# Side-chain requirements of a nanobody against a bacterial collagen-like protein

A phenylalanine on one strand of the target, a collagen-like protein from Bacillota, offered an aromatic surface within a site otherwise rich in serines and polar loops. A 120-residue nanobody was varied against this site. All structures and binding effects described here were computed, not measured, and may be mistaken.

Target sequence: MYTNFYPRPQRGSSNSCPEWCTIPIPIIPGPQGPAGPQGEPGPQGEPGPTIAATASLSSHAQQVFSPPNYGTVQFDQALELNNITLSSSGRFAIIQIPGLYLFEYGVRSSTGLPGTCTISFSPGGIDQGGTIALSANTLVTGSIIRRIAIQSFVGLHIDSTDNNSSITLPASEDYSNAFLTIARIGPYPV

Starting nanobody: QVQLQESGGGLVQPGGSLRLSCAASGSFSGNDFMGWYRQTPGNQRELVATIVDEDSSVYADSLKGRFTISRENAENTVYLQMNSLKPEDTAIYYCKYEYIGRRGRWLDYWGQGTQVTVSS

Co-folded model of the target and the binder:
């Protein structure tokens, strides 16, 4: 009961800092629990079968996206559909197999800025790296790796940052004005 | 802006059938998706079935063949036909309406849920 005190020990704190404060391994956690059993390797096994899930989607017809709603790219060609389907409107790929997926997408617009393209997922929404700014008469591309845990829809949403400009994907018989390429690259990470 | 009214839940014996319906009303900005989810106590909602367009549907794997989702475009109504019901199908069934809004954000609306109980 010494109230004249606040004695600030001039020593800076030796009682609250044991001599081991300077031990070079301060972040070593306490002992882990007992080592798990050292299992023998299981029976000689092969990797499980790899399940292919792929789609190569593209569009060629003119599409115009206007305020206030803009819209989703409508694909008119679908190749290499393996365990992925395209919705009847042509706007959504439907992924049915869980896994780790690579998505590559691109858009060629006559308009460019302020147009944007966002790869969008349901469920799961957008990722910050899934939006690209458009450039006039230039194919602009994006790429994202994403886990798909449950059956999901994927589409390319065209919008503008000014909510006023119409965005045009010009028609061409010779090259696509948009694409979405999907490949399952592994099982769902645990 | 969108309101969902579900109907068709109730008590049914194992092996029986039920048909759920969900009518969407209000202002639509281009309906892309309607679907059904279900929830048992203590668990997250899980997908039952979703439909986009008129005929592009997906189902939870364990429910294929027993449940069928369909959509009536003129009235913006989705149905879930549930056949060969089992006690493990007992849950609250929720209707969902979902569309892509500005900047690719998914926007959704949920119904209030309708109870389905499968027991003797």
């Amino acid at each position: 009961m010494y109230t004249n005190f606040y004695p600030r020990p001039q020593r800076g704190s030796s009682n609250s800092c044991p001599e081991w404060c300077t031990i070079p391994i301060p972040i070593i956690p306490g002992p882990q629990g007992p080592a798990g059993p050292q299992g023998e390797p299981g029976p000689q096994g092969e990797p499980g079968p790899t399940i292919a899930a792929t789609a190569s989607l593209s569009s060629h017809a003119q599409q115009v996206f206007s305020p206030p709603n803009y819209g989703t790219v409508q694909f008119d060609q679908a190749l290499e559909l393996n365990n992925i389907t395209l919705s009847s409107s042509g706007r959504f790929a439907i992924i049915q197999i869980p896994g780790l997926y690579l998505f590559e997408y691109g858009v060629r617009s006559s308009t460019g800025l302020p147009g944007t393209c966002t790869i969008s997922f349901s469920p799961g929404g957008i990722d910050q790296g899934g939006t690209i700014a458009l450039s006039a008469n230039t194919l602009v591309t994006g790429s994202i790796i994403r886990r798909i845990a449950i059956q999901s829809f994927v589409g390319l949403h065209i919008d503008s940052t000014d909510n006023n400009s119409s965005i045009t994907l010009p028609a061409s018989e010779d090259y696509s004005n948009a694409f979405l390429t999907i490949a399952r690259i592994g099982p769902y990470p645990v | 802006q969108v309101q969902l009214q579900e109907s068709g839940g109730g008590l049914v014996q194992p092996g029986g059938s039920l048909r759920l319906s969900c009518a969407a009303s209000g202002s639509f900005s281009g309906n892309d998706f309607m679907g059904w989810y279900r929830q048992t106590p203590g668990n997250q909602r899980e997908l039952v079935a979703t439909i986009v367009d008129e005929d592009s549907s997906v189902y939870a794997d364990s429910l294929k063949g027993r449940f069928t989702i369909s959509r009536e475009n003129a009235e913006n109504t989705v149905y879930l036909q549930m056949n060969s019901l089992k006690p493990e199908d007992t849950a609250i069934y929720y209707c969902k309406y979902e569309y892509i809004g500005r900047r690719g954000r998914w926007l959704d609306y949920w119904g209030q849920g309708t109870q389905v109980t499968v027991s003797s």

Residues are numbered sequentially along each chain, without an antibody numbering scheme. Initially, the nanobody's CDR1 and CDR2 loops covered that phenylalanine, target F153, and nearby F92, while CDR3 reached target S120–G125 and H157–N163. Each design was compared with the parent sequence, meaning the best obtained up to that point. Replacements always refer to the nanobody.

## 1. R102S/G104P/W106Y

Relative to the parent sequence, R102S/G104P/W106Y gave a predicted binder of equivalent strength and was not retained. In CDR3, serine 102 gave up the arginine's salt bridge to target D159 but hydrogen-bonded to D159, N163 and the P68 backbone. Binder R103 and R105 now paired with D159, perhaps compensating. Proline 104, which has no amide hydrogen, lost the backbone bond to target S120, and tyrosine 106 lay against S120 and I126.

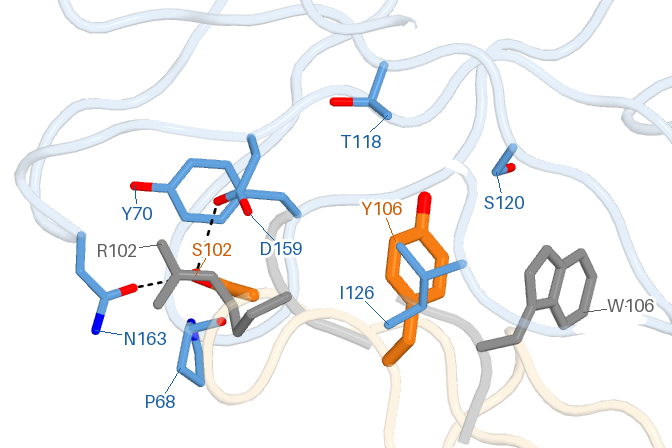
R102S and W106Y near target Y70, S120, I126 and D159, with old side chains in gray, new ones in orange and target residues in blue. These views use one predicted model apiece and draw its polar contacts as dashes; only those that persist from model to model count as bonds in the text.

## 2. F33D/R102W

The F33D/R102W variant, modelled in complex with the target, was seemingly a far weaker binder. Aspartate 33 in CDR1 lost the phenylalanine's packing against target F92 and F153, while tryptophan 102 only grazed D159 and S160. The nanobody shifted on the site. Removing an aromatic contact and a polar network together plausibly explained the decline, though their shares could not be separated.

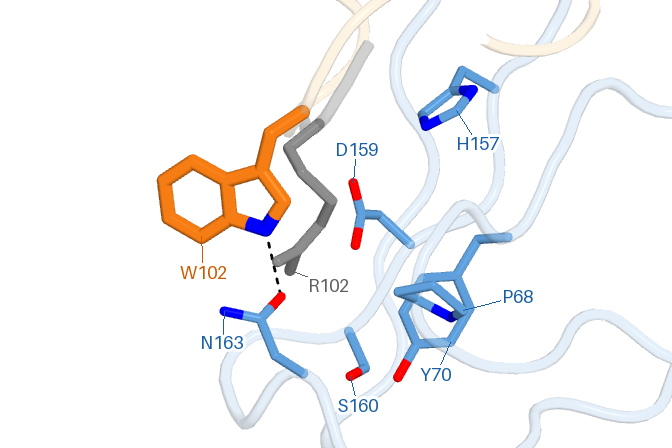
R102W beside target Y70, D159, S160 and N163.

## 3. T50S/V58F/G101D

Applied to this nanobody, T50S/V58F/G101D was predicted to be detrimental to binding. In CDR2, serine 50, a methyl group shorter than threonine, all but lost target F153, whereas phenylalanine 58 added I94 and Q96 to the valine's contacts. Aspartate 101 kept the backbone bond to target H157. The binding position shifted, suggesting that the extra bulk or charge was not easily accommodated.

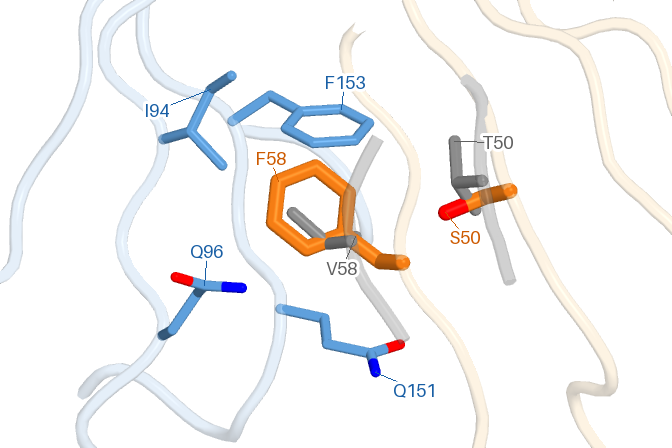
V58F and T50S with target I94, Q96, Q151 and F153.

## 4. F33S/Y59D/R103N

Per the model, F33S/Y59D/R103N probably left recognition of the target intact. Positions 59 and 103 bonded to target Q151 and D159, respectively, through their backbones, and both bonds survived. Serine 33 lost contact with target F92 and F153, so the binder's aromatic ring appeared dispensable in this combination, although a new contact between binder R105 and target I126 may have offset its loss.

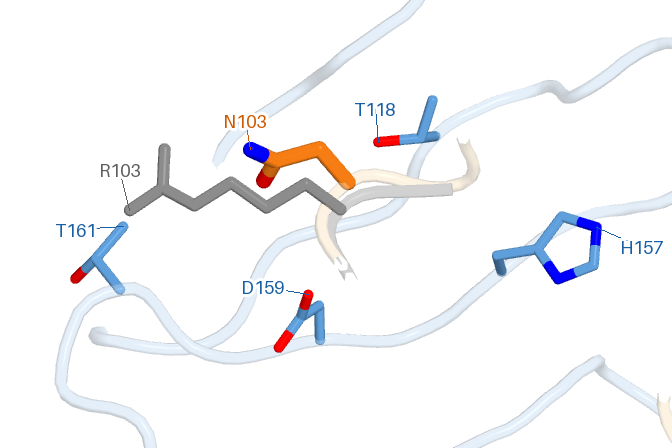
R103N near target H157, D159 and T161.

## 5. S29F/Y59S

S29F/Y59S was computed to bind about as well as the parent sequence. Position 29 in CDR1 only brushed target N69, whether serine or phenylalanine. Serine 59 preserved the backbone bond to target Q151, again suggesting that the tyrosine ring contributed little.

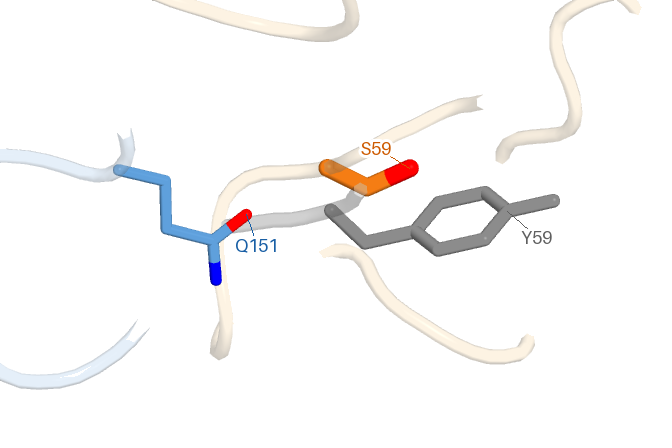
Y59S next to target Q151.

## 6. D55S/G104S/W106R

In the modelled complex, D55S/G104S/W106R was seemingly no different as a binder. Serine 55 lost the hydrogen bond to target S88, while serine 104 exchanged the glycine's bond to S120 for bonds to T118 and D159. Arginine 106 covered less surface than tryptophan but still bonded to the target F121 backbone. Gains and losses may have balanced.

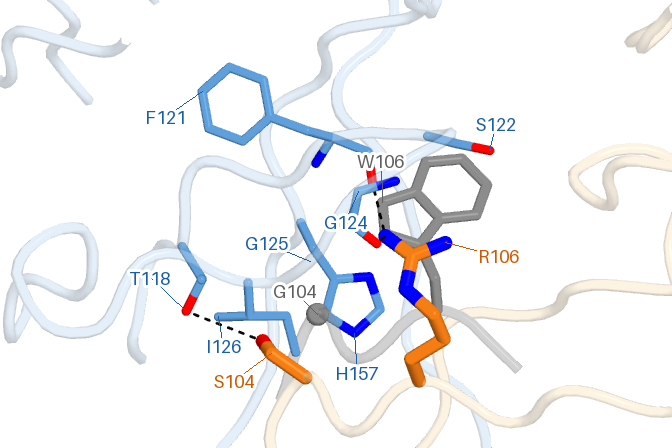
W106R and G104S near target T118, F121, S122 and G125.

## 7. Y59R/E98P

Y59R/E98P was predicted to weaken binding. Arginine 59 lost the backbone bond to target Q151, and proline 98 in CDR3 could not reproduce the glutamate's hydrogen bond to S122. The nanobody shifted, drawing its F33 away from target F92 and its V52 away from both F92 and F153. Proline may have distorted the base of the loop, but the arginine could also have been responsible.

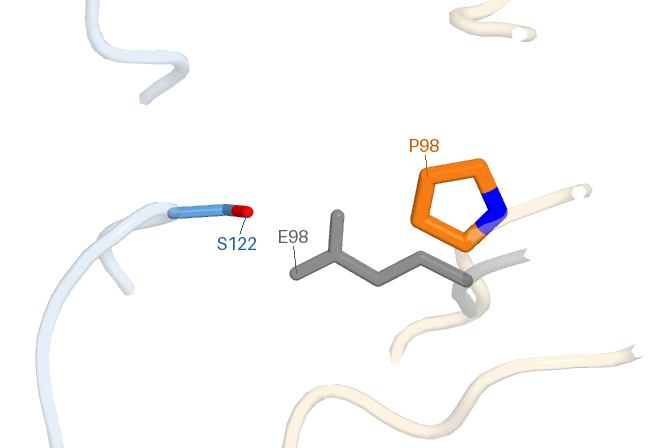
E98P beside target S122.

## 8. D53Y/Y59R

According to the model, D53Y/Y59R probably impaired recognition. Binder D53 in CDR2 had hydrogen-bonded to target S87, S88 and S89 and formed a salt bridge with R91. Tyrosine, bulky and uncharged, kept none of this, and the complex rearranged. The serine loop seemed to suit a compact carboxylate, although arginine 59 again loosened contact with target Q151 and may have shared in the loss.

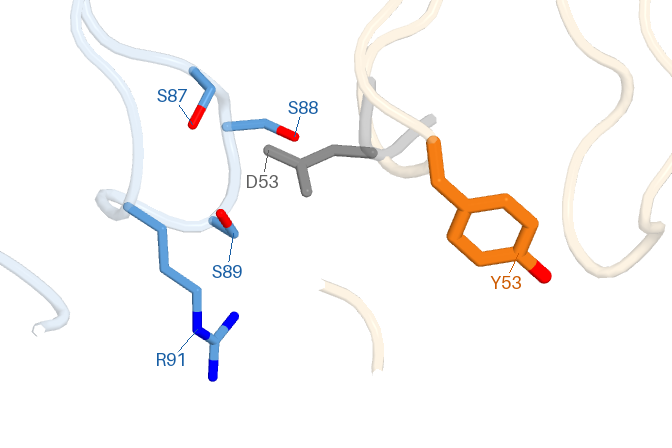
D53Y with target S87, S88, S89 and R91.

## 9. R103Y/W106Y/D108V

Relative to the parent sequence, R103Y/W106Y/D108V made the nanobody a better predicted binder, and this design became the new parent. Tyrosine 103 kept the backbone bond to target D159 and also rested against that residue. Tyrosine 106 touched target F121 and S122, a smaller footprint than the tryptophan's, and position 108 had no lasting contact before or after. These modest changes did not fully explain the gain or single out one replacement.

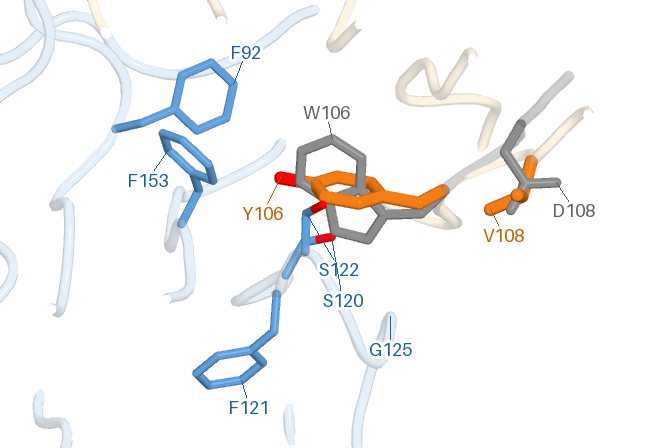
W106Y and D108V, with target S120, F121, S122 and G125.

## 10. N31S/V52D

The modelled N31S/V52D variant was seemingly a stronger binder and was adopted as the parent sequence. Position 31 in CDR1 exchanged a hydrogen bond to target R91 for one to T72, while aspartate 52 lay against F92 and F153 as valine had. Binder D53 released target S87 and S89, binder E54 engaged S89, and framework Y37 reached target I150. Since a carboxylate is no obvious partner for aromatic rings, the benefit may have come from this wider resettling.

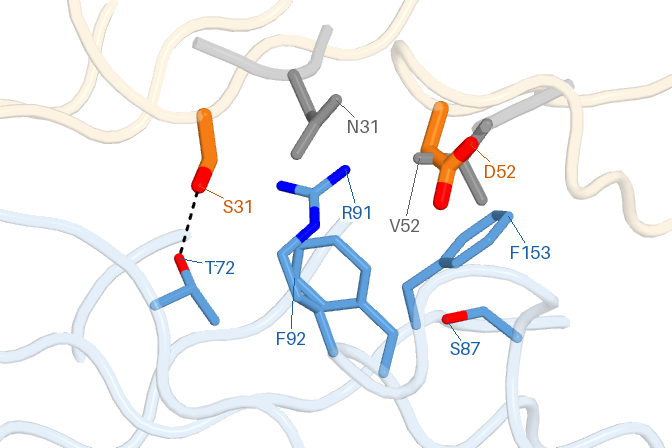
V52D and N31S near target T72, R91, F92 and F153.

## 11. D32S/S56D

Applied to the new parent, D32S/S56D was predicted to be detrimental. Position 32 made no persistent contact in either form. Aspartate 56 preserved the serine's bonds to target S88 and added contact with F153, but binder Y37, L47 and D52 lost their contacts with target I150, Q151 and F92, respectively. Another charge in an already acidic CDR2 may have disturbed the fit.

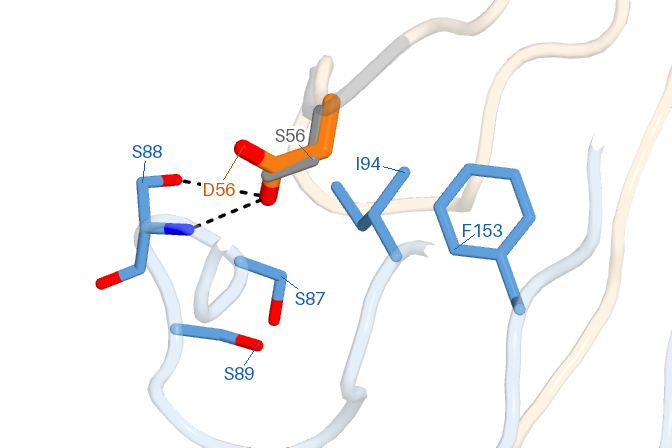
S56D among target S87, S88, S89 and F153.

## 12. S31P/D53Y/Y103L

Per the model, S31P/D53Y/Y103L probably impaired recognition severely. Proline 31 traded the hydrogen bond to target T72 for contact with F92, and tyrosine 53 abolished a salt bridge to R91. Leucine 103 retained the backbone bond to target D159, making CDR1 and CDR2 the likelier sources of the decline.

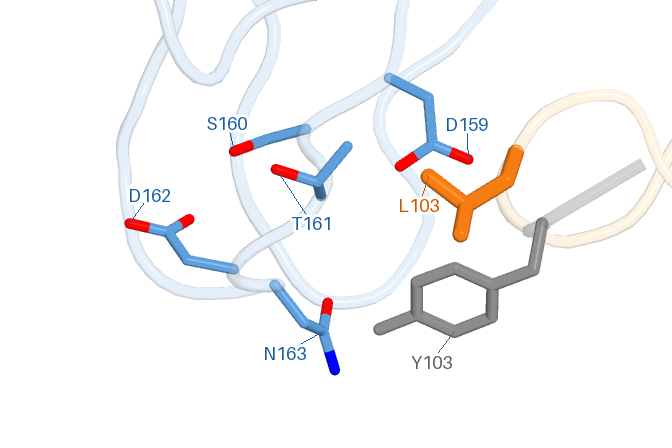
Y103L alongside target D159 to N163.

## 13. F28I/R102G/G104S

Compared with the parent sequence, F28I/R102G/G104S gave a poorer predicted binder. Binder R102 had by now come to span target N69, Y70 and D159, pairing with D159 and hydrogen-bonding to N163 and the backbones of P68, S160 and D162. Glycine left only fleeting contacts, for which a new backbone bond from serine 104 to D159 apparently could not compensate. Position 28 had no stable target contact in either form.

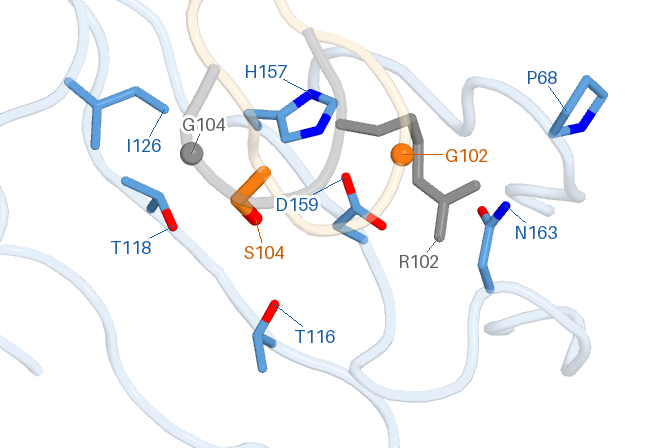
R102G and G104S near target P68, H157, D159 and N163.

## 14. Y59N/Y103W

Modelled with the target, Y59N/Y103W seemed neither stronger nor weaker, and the parent sequence was kept. Asparagine 59 maintained the backbone bond, now directed to target Q96. Tryptophan 103 kept its own to D159 and also reached S160 and N163, while binder G101 lost its bond to target H157. The larger ring thus brought no evident net gain.

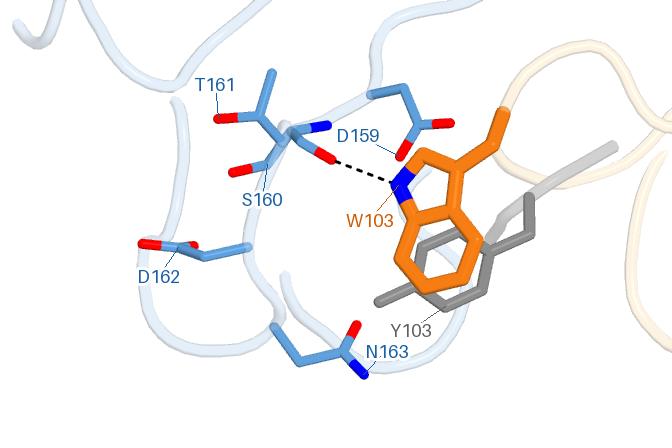
Y103W with target D159, S160 and N163.

## 15. R102N/G104F/Y106Q

R102N/G104F/Y106Q was predicted to be strongly detrimental to binding. Asparagine 102, although polar, reproduced neither the arginine's network nor the bonds that serine had made in design 1. Phenylalanine 104 merely grazed target Q128, and glutamine 106 lost the tyrosine's hold on G124 and G125. CDR3 had therefore let go of two separate patches, which probably accounted for the size of the effect.

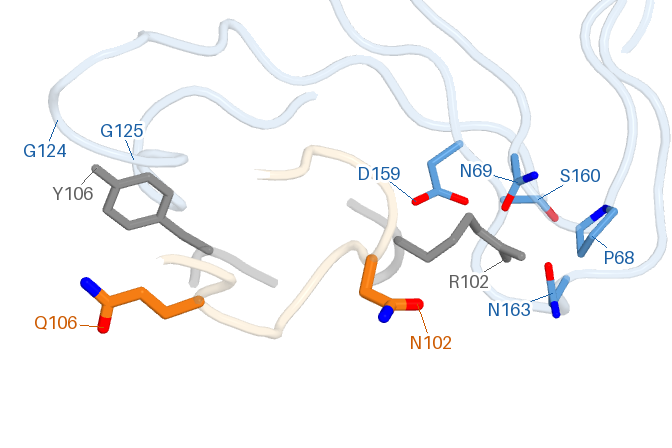
R102N and Y106Q near target G124, G125, D159 and N163.

## 16. S29F/E54Q/Y103D

In the model, S29F/E54Q/Y103D probably reduced recognition sharply, and the nanobody shifted. Binder S29 now hydrogen-bonded to target N69, so phenylalanine removed an interaction that had been absent in design 5. Glutamine 54 lost the glutamate's salt bridge to target R91 and its hydrogen bond to S89. Aspartate 103 lost the backbone bond to target D159, possibly through repulsion between like charges.

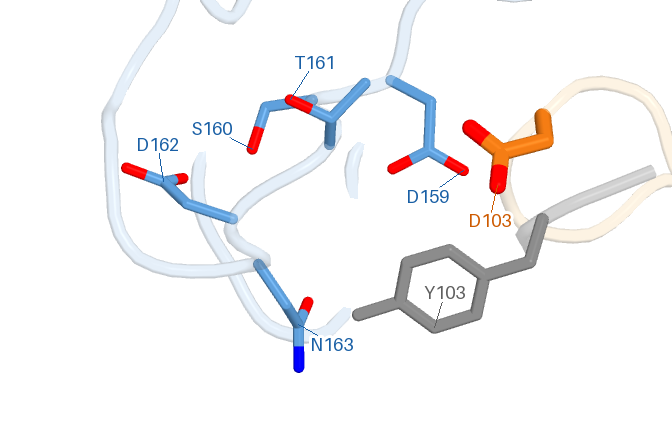
Y103D beside target D159, T161 and N163.

## 17. D52Y/I100M/R102M

Relative to the parent sequence, D52Y/I100M/R102M yielded a much poorer predicted binder. Tyrosine 52 still contacted target F92 and F153, and methionine 100 moved from G125 and I126 toward F121 and S122. Methionine 102, long like arginine but uncharged and unable to donate side-chain hydrogen bonds, made only marginal contact with target H157 and D159. This was the clearest local loss, though not an isolated one.

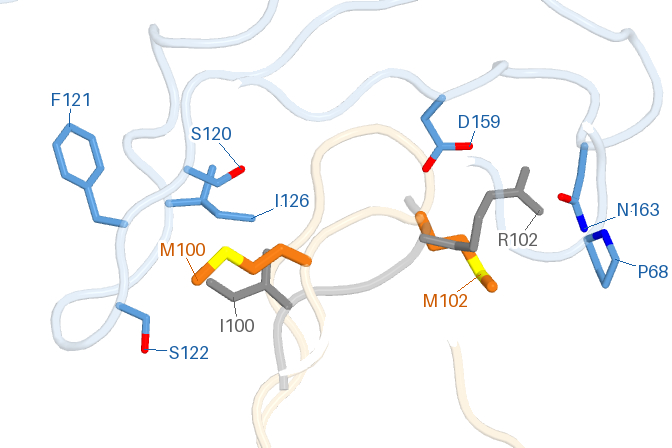
R102M and I100M near target S120, S122, I126 and D159.

## Requirements of the site

Design 10 was the best overall. It carried N31S/V52D/R103Y/W106Y/D108V, had a confidently modelled interface, and was predicted to bind far better than the starting nanobody.

Final sequence: QVQLQESGGGLVQPGGSLRLSCAASGSFSGSDFMGWYRQTPGNQRELVATIDDEDSSVYADSLKGRFTISRENAENTVYLQMNSLKPEDTAIYYCKYEYIGRYGRYLVYWGQGTQVTVSS

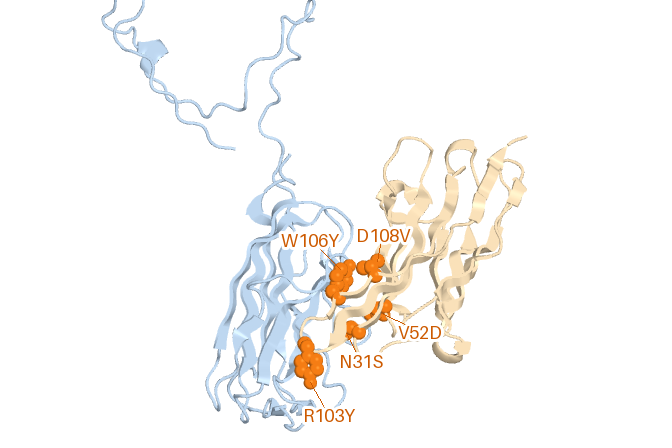
The final complex, with the target in pale blue, the nanobody in pale orange and side chains that differ from the start as orange spheres.

Because replacements were always combined, preferences at single positions remained inferences. The predictions favored a hydrogen-bonding side chain at binder position 102, facing target D159 and its neighboring loops. Arginine served this role and serine was tolerated with other arginines nearby, whereas tryptophan, glycine, asparagine and methionine appeared only in weaker designs. They also favored acidic residues at 53 and 54 opposite target R91, and serines at 29, 31 and 56 for target N69, T72 and S88.

Binder F33, T50, D52 and V58 covered target F153, where extra aromatic bulk brought no evident benefit. Framework Y37 and L47 extended the interface to target I150, while E98, I100 and Y106 held the S120–I126 stretch. Positions 59 and 103 bonded mainly through their backbones and accepted varied side chains, with tyrosine at both in the best design. The predictions argued against arginine at 59, aspartate at 56 or 103, proline at 31 or 98 and tyrosine at 53, and especially against giving up polar contacts on several loops at once.